The starting design was a 72-residue minibinder modelled against an IS200/IS605 family transposase from Bacteroidota. The structures and binding outcomes described here were estimated by computation, and none was measured.

Target sequence: MANPYKKVYLHIVFAVKHRQALLGKDWRDKVFAYIAGILNKRGHYSLAVNGYNDHVHIFFDYSCKELISDLVREIKKASNQYIVENIFTKNKFEWHNGYAVFSVGYRDKEIF

Starting binder sequence: DGNEVELRFPVDLKNGKELEFLFVFEKDELDSDVINLMRKLIEEAAEEEKVSKKKLEKLLEKFYKKVKKVLQ

Structure prediction before any mutation:
């Protein structure tokens, strides 16, 4: 059984793949909002999603009901499809395969 | 993906708090832009948590040492 008193706040960051389309100023906020929706639909609670032209930064209350690696994979897949389907850019758009996760809290080996 | 690398950095903070980083990336996609982004994330998180400059320097040294091993 999961620890019911544990709040797990995570930051996830990942970047646009080098030498590919960047996040345009006129549409990146739509992508950030879409990512917030993905988090909420999957049972997490989005606190902030922002970034710049080359990365996204996700701050959220993590539900601890799925692996972080699976969540990141789904976010990248769904947001990439969203960008392509809305034709936000004419260039090929890809996220880097890598990501960063960090947290601040009292010692807990189970966060990652 | 068998080319995936994980870099993990726990940092003890005051009063029993802990800042923990996990970087996951493909070995062949680690370039200067990605490395600079990771460094900026470490610096921003450390500043927000008021990590001492000396502790931040040690954390960055450990980060670059691990990055150097990946690039070899």
């Amino acid at each position: 059984m999961a620890n019911p008193y544990k709040k797990v706040y995570l930051h996830i960051v990942f970047a646009v793949k080098h030498r590919q389309a960047l996040l345009g100023k006129d549409w990146r906020d739509k992508v950030f909002a879409y990512i917030a929706g993905i988090l909420n639909k999957r049972g997490h609670y989005s606190l902030a999603v922002n970034g710049y032209n080359d990365h996204v930064h996700i701050f959220f209350d993590y539900s601890c009901k799925e692996l972080i690696s699976d969540l990141v994979r789904e976010i990248k897949k769904a947001s990439n499809q969203y960008i392509v389907e809305n034709i936000f850019t004419k260039n090929k758009f890809e996220w880097h395969n890598g990501y960063a996760v960090f947290s601040v809290g009292y010692r807990d080996k189970e966060i990652f | 993906d068998g080319n995936e690398v994980e870099l993990r950095f726990p940092v003890d903070l005051k009063n029993g708090k802990e800042l923990e980083f996990l970087f996951v990336f493909e070995k062949d996609e680690l370039d200067s832009d990605v490395i600079n982004l990771m460094r900026k994330l470490i610096e921003e998180a450390a500043e927000e948590e008021k990590v001492s400059k000396k502790k931040l320097e040690k954390l960055l040294e450990k980060f670059y040492k691990k990055v150097k091993k990946v690039l070899q």

The binder laid its second strand alongside a target strand, with E18, E20, L22 and V24 making backbone hydrogen bonds to target G105, S103, V101 and Y99, respectively. Its first helix covered the neighbouring surface, placing L37 against target H55, L41 against target V13 and A45 against target F102. Between strand and helix, binder E29 reached from a loop to target K17 and N97. The starting design served as the initial lead, and each variant was made from the current lead and compared with it.

## Variant 1: G16N and E29R

Together, G16N and E29R were predicted to weaken binding greatly. Binder G16, in a loop, had only grazed target G105 to R107, whereas E29 had formed a salt bridge with target K17 and hydrogen bonds with target N97. The variant could not be placed reliably. Arginine may have been repelled by the lysine, or the loop may have needed glycine's flexibility.

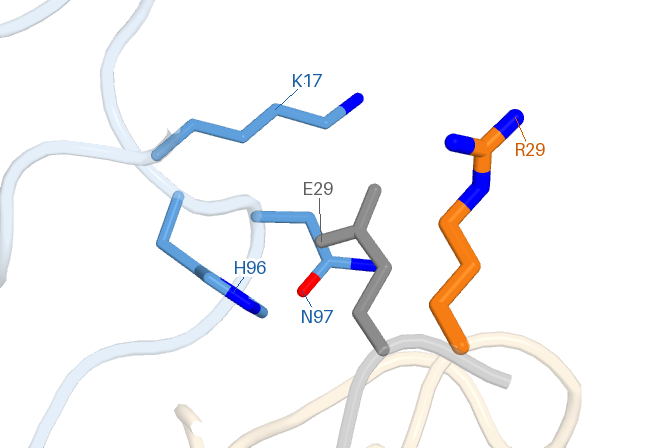
E29R near target K17, H96 and N97, with the old side chain in gray, the new one in orange and the target's residues in blue. These views use one predicted model apiece and draw its polar contacts as dashes; the description keeps to bonds found in a majority of the models.

## Variant 2: E29Y and V34L

With E29Y and V34L, predicted affinity decreased. Tyrosine gave up the glutamate's salt bridge and hydrogen bonds and merely brushed the target. On the helix, V34 had rested against target H96, but leucine found no stable partner. Either loss could have contributed.

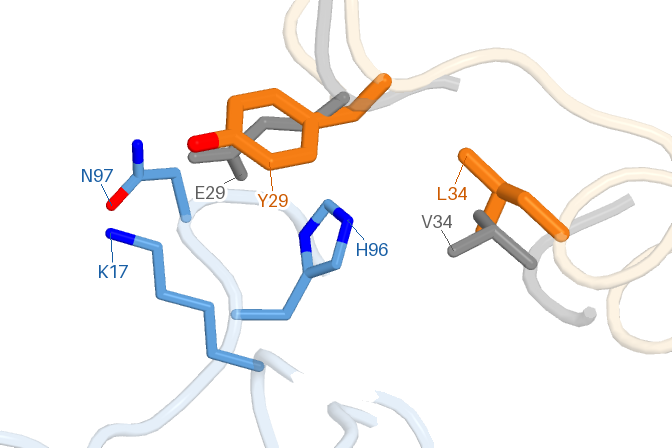
E29Y and V34L near target K17, H96 and N97.

## Variant 3: E29D

E29D alone left predicted affinity about the same, and the lead stayed in place. The shorter acid lost the salt bridge to target K17, but still hydrogen-bonded to target N97 and added packing and a backbone hydrogen bond with target H96. The salt bridge therefore seemed dispensable when other contacts held this loop.

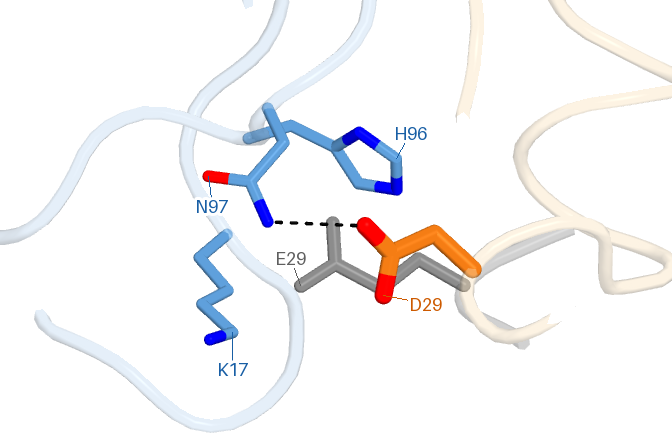
E29D with target K17, H96 and N97.

## Variant 4: K17I and L37V

The variant carrying K17I and L37V was predicted to bind worse. On the binder strand, isoleucine lay against target Y106 as lysine had. Valine left target H55 and hardly reached target V13 and A15, while binder E49 lost target V104. Valine may have been too small for this helix position, though its effect was not isolated.

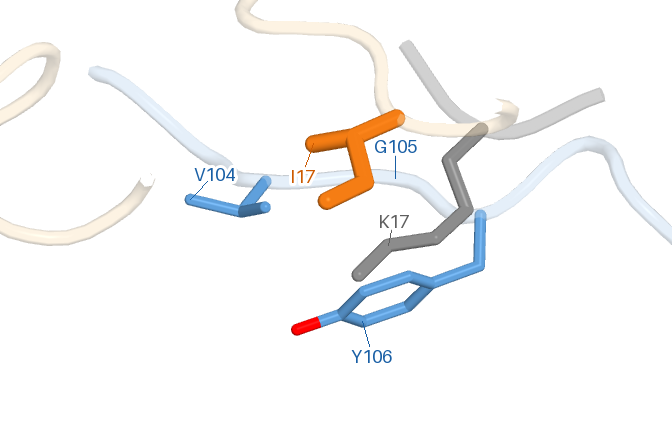
K17I beside target V104, G105 and Y106.

## Variant 5: L37Y and E49L

L37Y with E49L was predicted to weaken binding. Tyrosine exchanged target H55 for F14 and A15, hydrogen-bonding to the latter's backbone. Leucine, further along the helix, kept target V104 and added F102. Binder K17, L19 and E44 also gained contacts, so the richer interface offered no clear explanation for the decline.

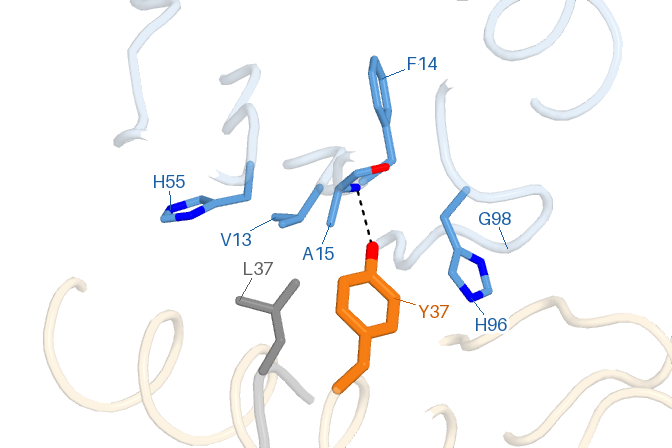
L37Y among target V13, F14, A15, H55 and H96.

## Variant 6: L19N and E20N

Predicted affinity fell sharply with L19N and E20N, and no dependable complex emerged. Both lay in the binder's pairing strand, where L19 had skimmed target F102 to V104, and E20 had bonded to the backbone of target S103 and leaned on F112. Losing a hydrophobic side chain at 19 may have unsettled the strand or the binder's own fold.

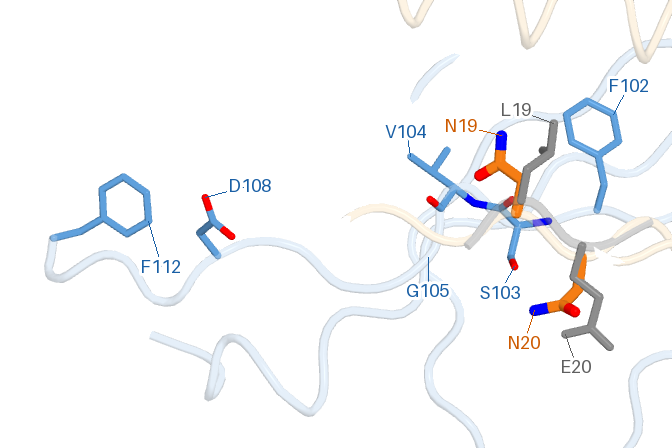
L19N and E20N near target F102, S103, V104 and F112.

## Variant 7: F23M

The single replacement F23M was predicted to bind more weakly. Methionine touched target A100 just as phenylalanine had, so the partner was unchanged. A rigid, flat ring probably filled the space beside this small target residue better than a flexible chain did.

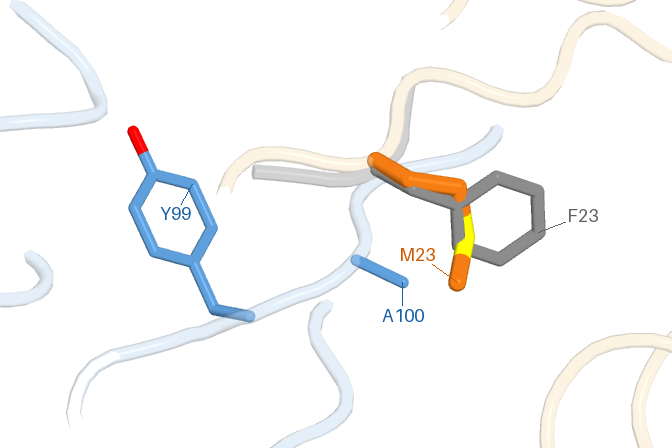
F23M beside target Y99 and A100.

## Variant 8: F23L and E29L

Combining F23L with E29L was predicted to weaken binding severely, leaving the binder's position uncertain. The pair removed both the ring over target A100 and the acid that engaged target K17 and N97. Leucine could reproduce neither the ring's shape nor the acid's hydrogen bonds, so both may have mattered.

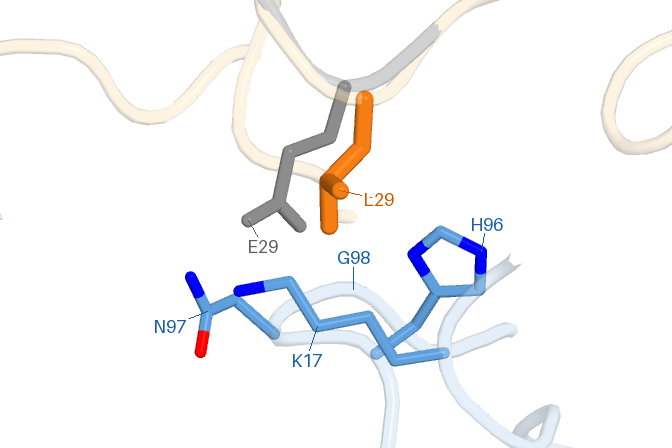
E29L laid onto the earlier design's pose, near target K17, H96, N97 and G98.

## Variant 9: E18W

Predicted affinity decreased with E18W. Tryptophan preserved the strand's backbone hydrogen bond to target G105 and spread across target S103, G105, Y106 and R107, but sacrificed the salt bridge to R107. Broader packing apparently did not make up for losing an acid beside that arginine.

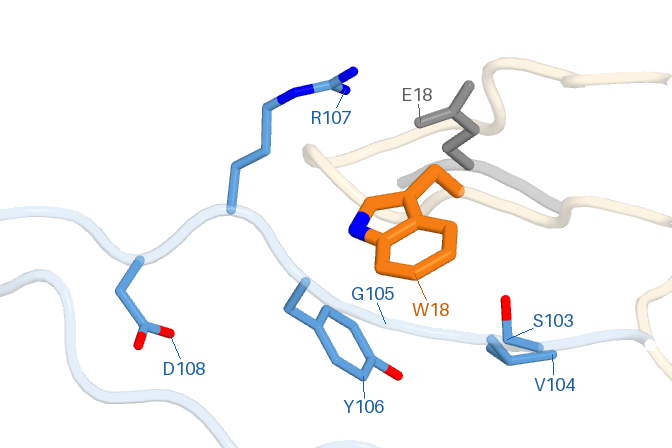
E18W against target S103, G105, Y106 and R107.

## Variant 10: E29D and L37F

E29D together with L37F was predicted to strengthen binding, and this variant became the current lead. Aspartate lay against target H96 and hydrogen-bonded to N97, again without the salt bridge. Phenylalanine moved the helix contact from target H55 to the hydrophobic V13. Since E29D alone had been neutral, the ring was the likelier source of the gain.

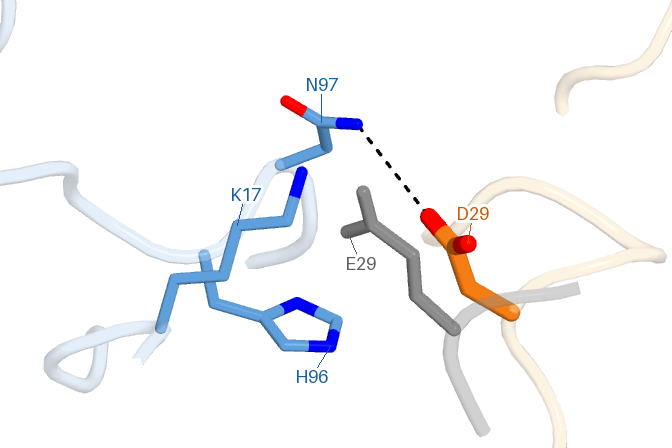
E29D near target K17, H96 and N97.

## Variant 11: E20P and L22F

With E20P and L22F, the binder was predicted to bind far worse, and its placement became unreliable. These strand positions had paired with the backbone of target S103 and V101, with L22 also touching target F112. Proline lacks an amide hydrogen and distorts strands, so it plausibly broke the pairing, although the bulkier phenylalanine could also have interfered.

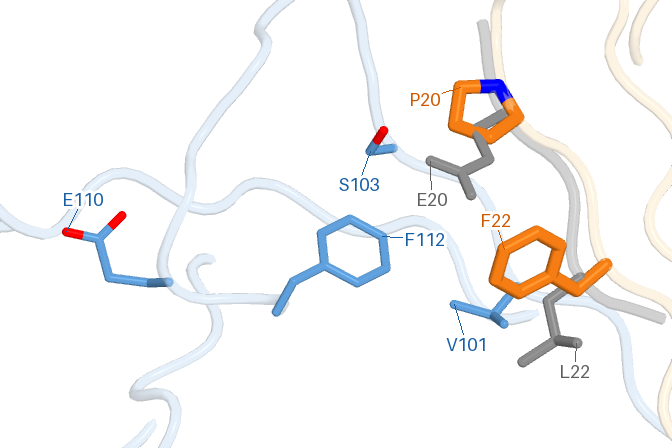
E20P and L22F near target V101, S103 and F112.

## Variant 12: D29S and L41W

D29S and L41W brought a large decrease in predicted affinity, with no trustworthy bound arrangement. Binder D29 had engaged target H96 and N97, and L41 had faced target V13. Tryptophan may have been too large to fit between the helix and the target sheet, while serine removed the loop's charge.

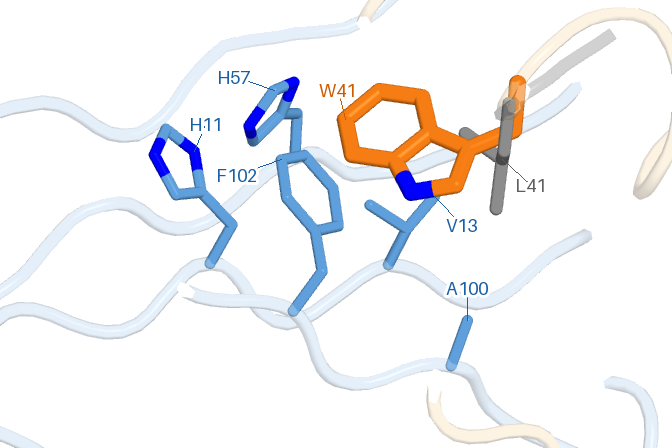
L41W laid onto the earlier design's pose, among target H11, V13, H57, A100 and F102.

## Variant 13: L41V

L41V was predicted to bind much more tightly and was carried forward as the current lead. Leucine had contacted only target V13, whereas the smaller valine also reached A100 and F102. Binder F37 gained target F14, A15 and A100 as well. Trimming one side chain seems to have let the helix settle closer to the hydrophobic face of the sheet.

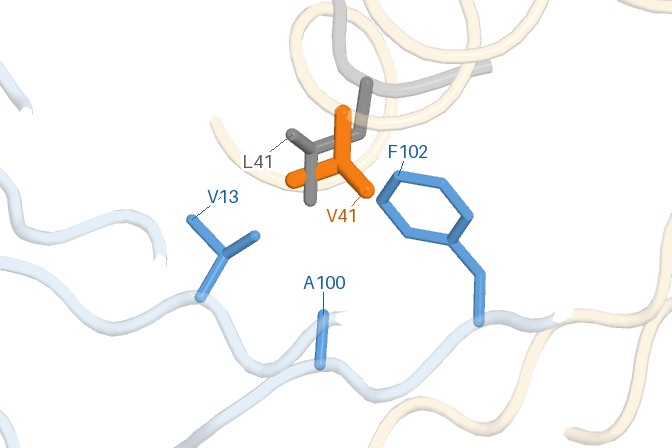
L41V with target V13, A100 and F102.

## Variant 14: K17R and E20N

K17R with E20N made little difference to predicted affinity, so neither was adopted. Arginine kept target Y106 but lost V104, which lysine had touched in the current lead. Asparagine retained the backbone bond to target S103 and let go of F112. Its tolerance here pointed toward L19N, or the combination, as the problem in variant 6.

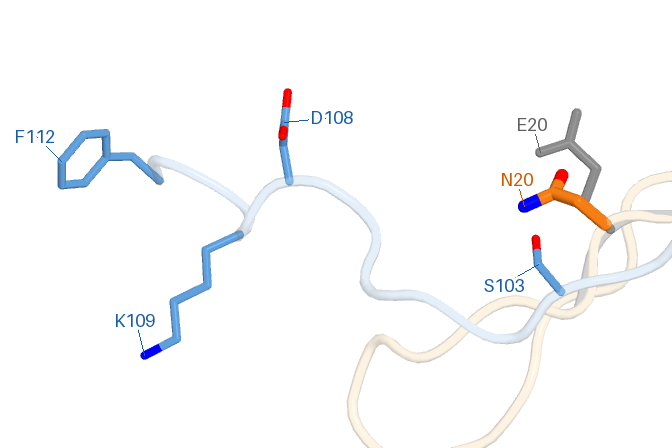
E20N near target S103, D108, K109 and F112.

## Variant 15: D29L and E44K

The pair D29L and E44K was predicted to bind worse. Leucine shifted the loop's contact from target H96 to N97. On the helix, E44 had hydrogen-bonded to target H57, which lysine scarcely reached. Binder D33, V34 and F37 gained contacts, but these apparently did not offset replacing the acids.

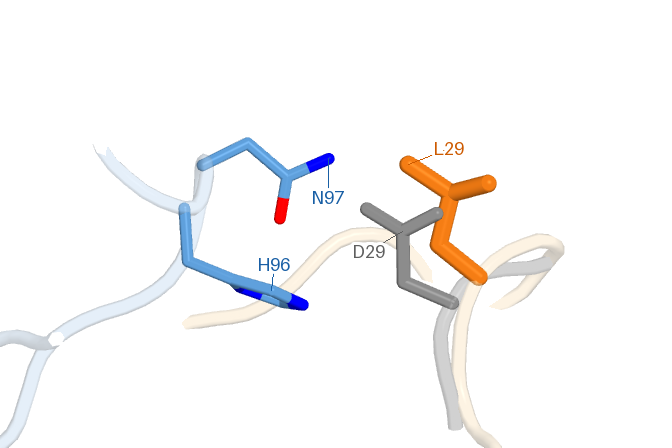
D29L beside target H96 and N97.

## Variant 16: E20N and V34M

Predicted affinity increased with E20N and V34M, and both entered the current lead. Asparagine again kept the backbone bond to target S103 while losing F112. Valine had only brushed target H96, but the longer methionine settled against G98, whose lack of a side chain presumably left room. Binder L19, D29 and D33 gained contacts with target V104, N97 and H18, respectively. Methionine was a plausible contributor, but it was never tried alone.

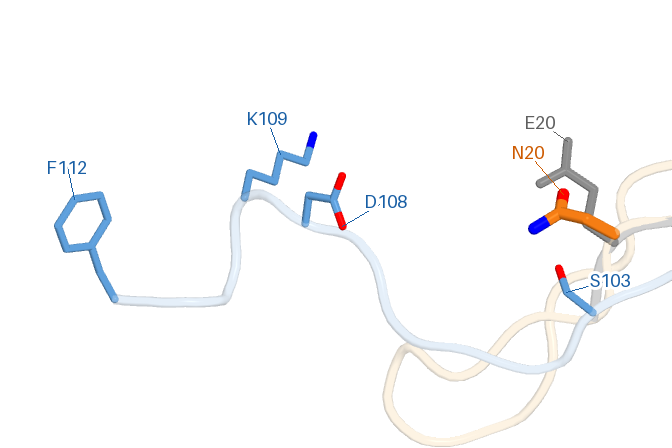
E20N alongside target S103, D108, K109 and F112.

## Variant 17: N20I and F37W

N20I and F37W were together predicted to weaken binding. Isoleucine maintained the backbone bond to target S103, and tryptophan touched the same target residues as phenylalanine: V13, F14, A15, Y99 and A100. However, binder L19, D29 and M34 lost their respective contacts with target V104, N97 and G98, although D29 picked up H96. The larger ring may have nudged the binder out of its close fit.

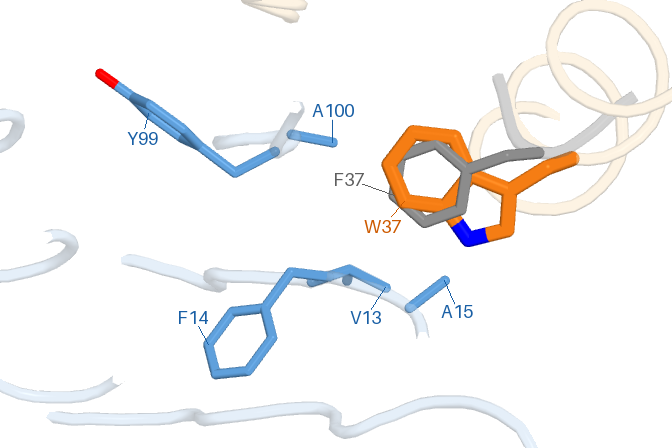
F37W among target V13, F14, A15, Y99 and A100.

## Variant 18: E18I and L19K

The variant with E18I and L19K was predicted to bind more weakly. Isoleucine kept the backbone bond to target G105 and added packing with G105 and R107, while lysine touched target F102 as well as V104. Further away, binder V41 lost target V13, A100 and F102. A charge beside this hydrophobic patch may have lifted the helix, though removing the acid at 18 could also have counted.

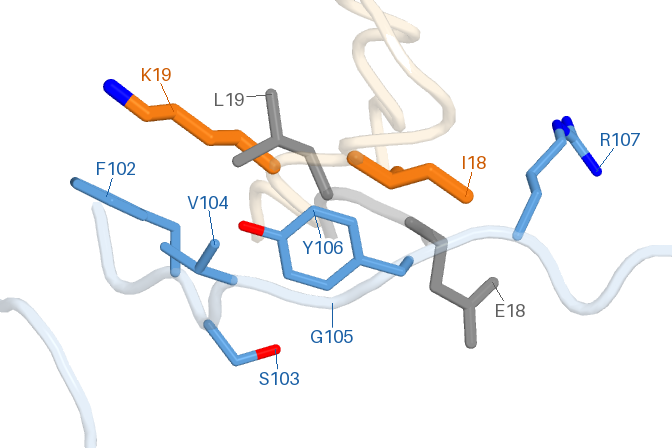
E18I and L19K along target F102 to R107.

## Variant 19: D33N

Predicted affinity was essentially unchanged by D33N, and the current lead was retained. Aspartate, early in the helix, had hydrogen-bonded to and rested against target H18, whereas asparagine made no lasting contact. Binder D29 traded target N97 for H96, and M34 lost target G98. These peripheral contacts seemed individually expendable, though why their combined loss cost so little was unclear.

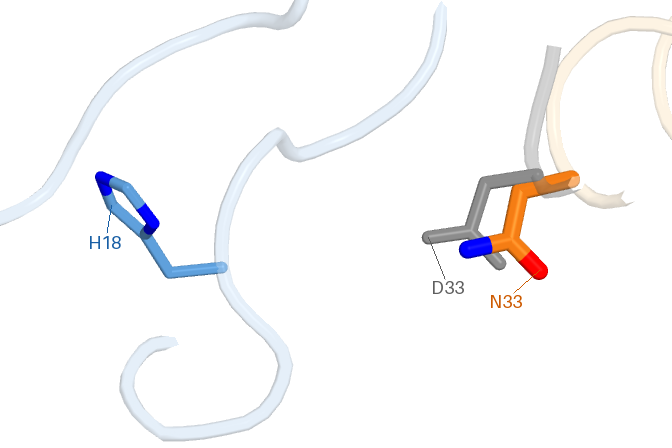
D33N near target H18.

## The final design and what the target favored

The best design was variant 16, carrying E20N, E29D, V34M, L37F and L41V. It had a confidently modelled interface and was predicted to bind far more tightly than the start.

Final binder sequence: DGNEVELRFPVDLKNGKELNFLFVFEKDDLDSDMINFMRKVIEEAAEEEKVSKKKLEKLLEKFYKKVKKVLQ

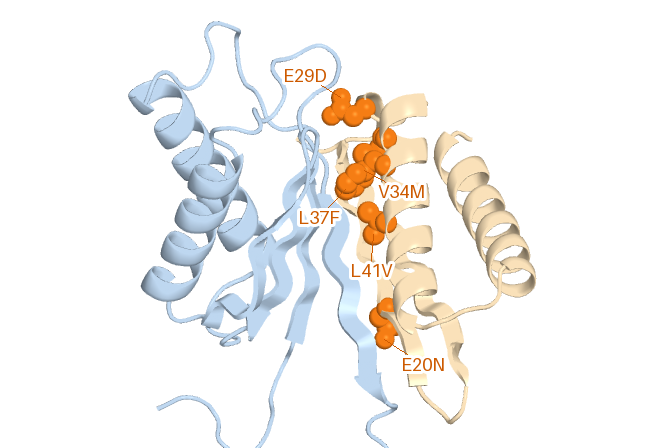
The whole final complex, with the target in pale blue, the binder in pale orange and the side chains that differ from the start as orange spheres.

The predictions favored a binder strand paired with target Y99 to G105 through the backbone of positions 18, 20, 22 and 24. Along it, they preferred glutamate at 18 near target R107, leucine at 19 by target V104, and phenylalanine at 23 over target A100. Position 20 accepted glutamate or asparagine. Proline in this strand and polar residues at 19 appeared only in variants predicted to bind worse.

On the helix, the predictions favored hydrophobic side chains of well-matched size over target V13, F14, A15, A100 and F102. Valine at 41 gave the clearest gain, alongside phenylalanine at 37, and methionine at 34 suited target G98 on less direct evidence. Variants with tryptophan at 37 or 41, or with valine or tyrosine at 37, all had lower predicted affinity, although each carried a second replacement. The same caveat applied at loop position 29, where either acid served beside target H96 and N97 and every non-acidic replacement accompanied a predicted loss. Overall, the predictions favored an intact strand pairing, an acidic loop and a closely seated helix over added bulk.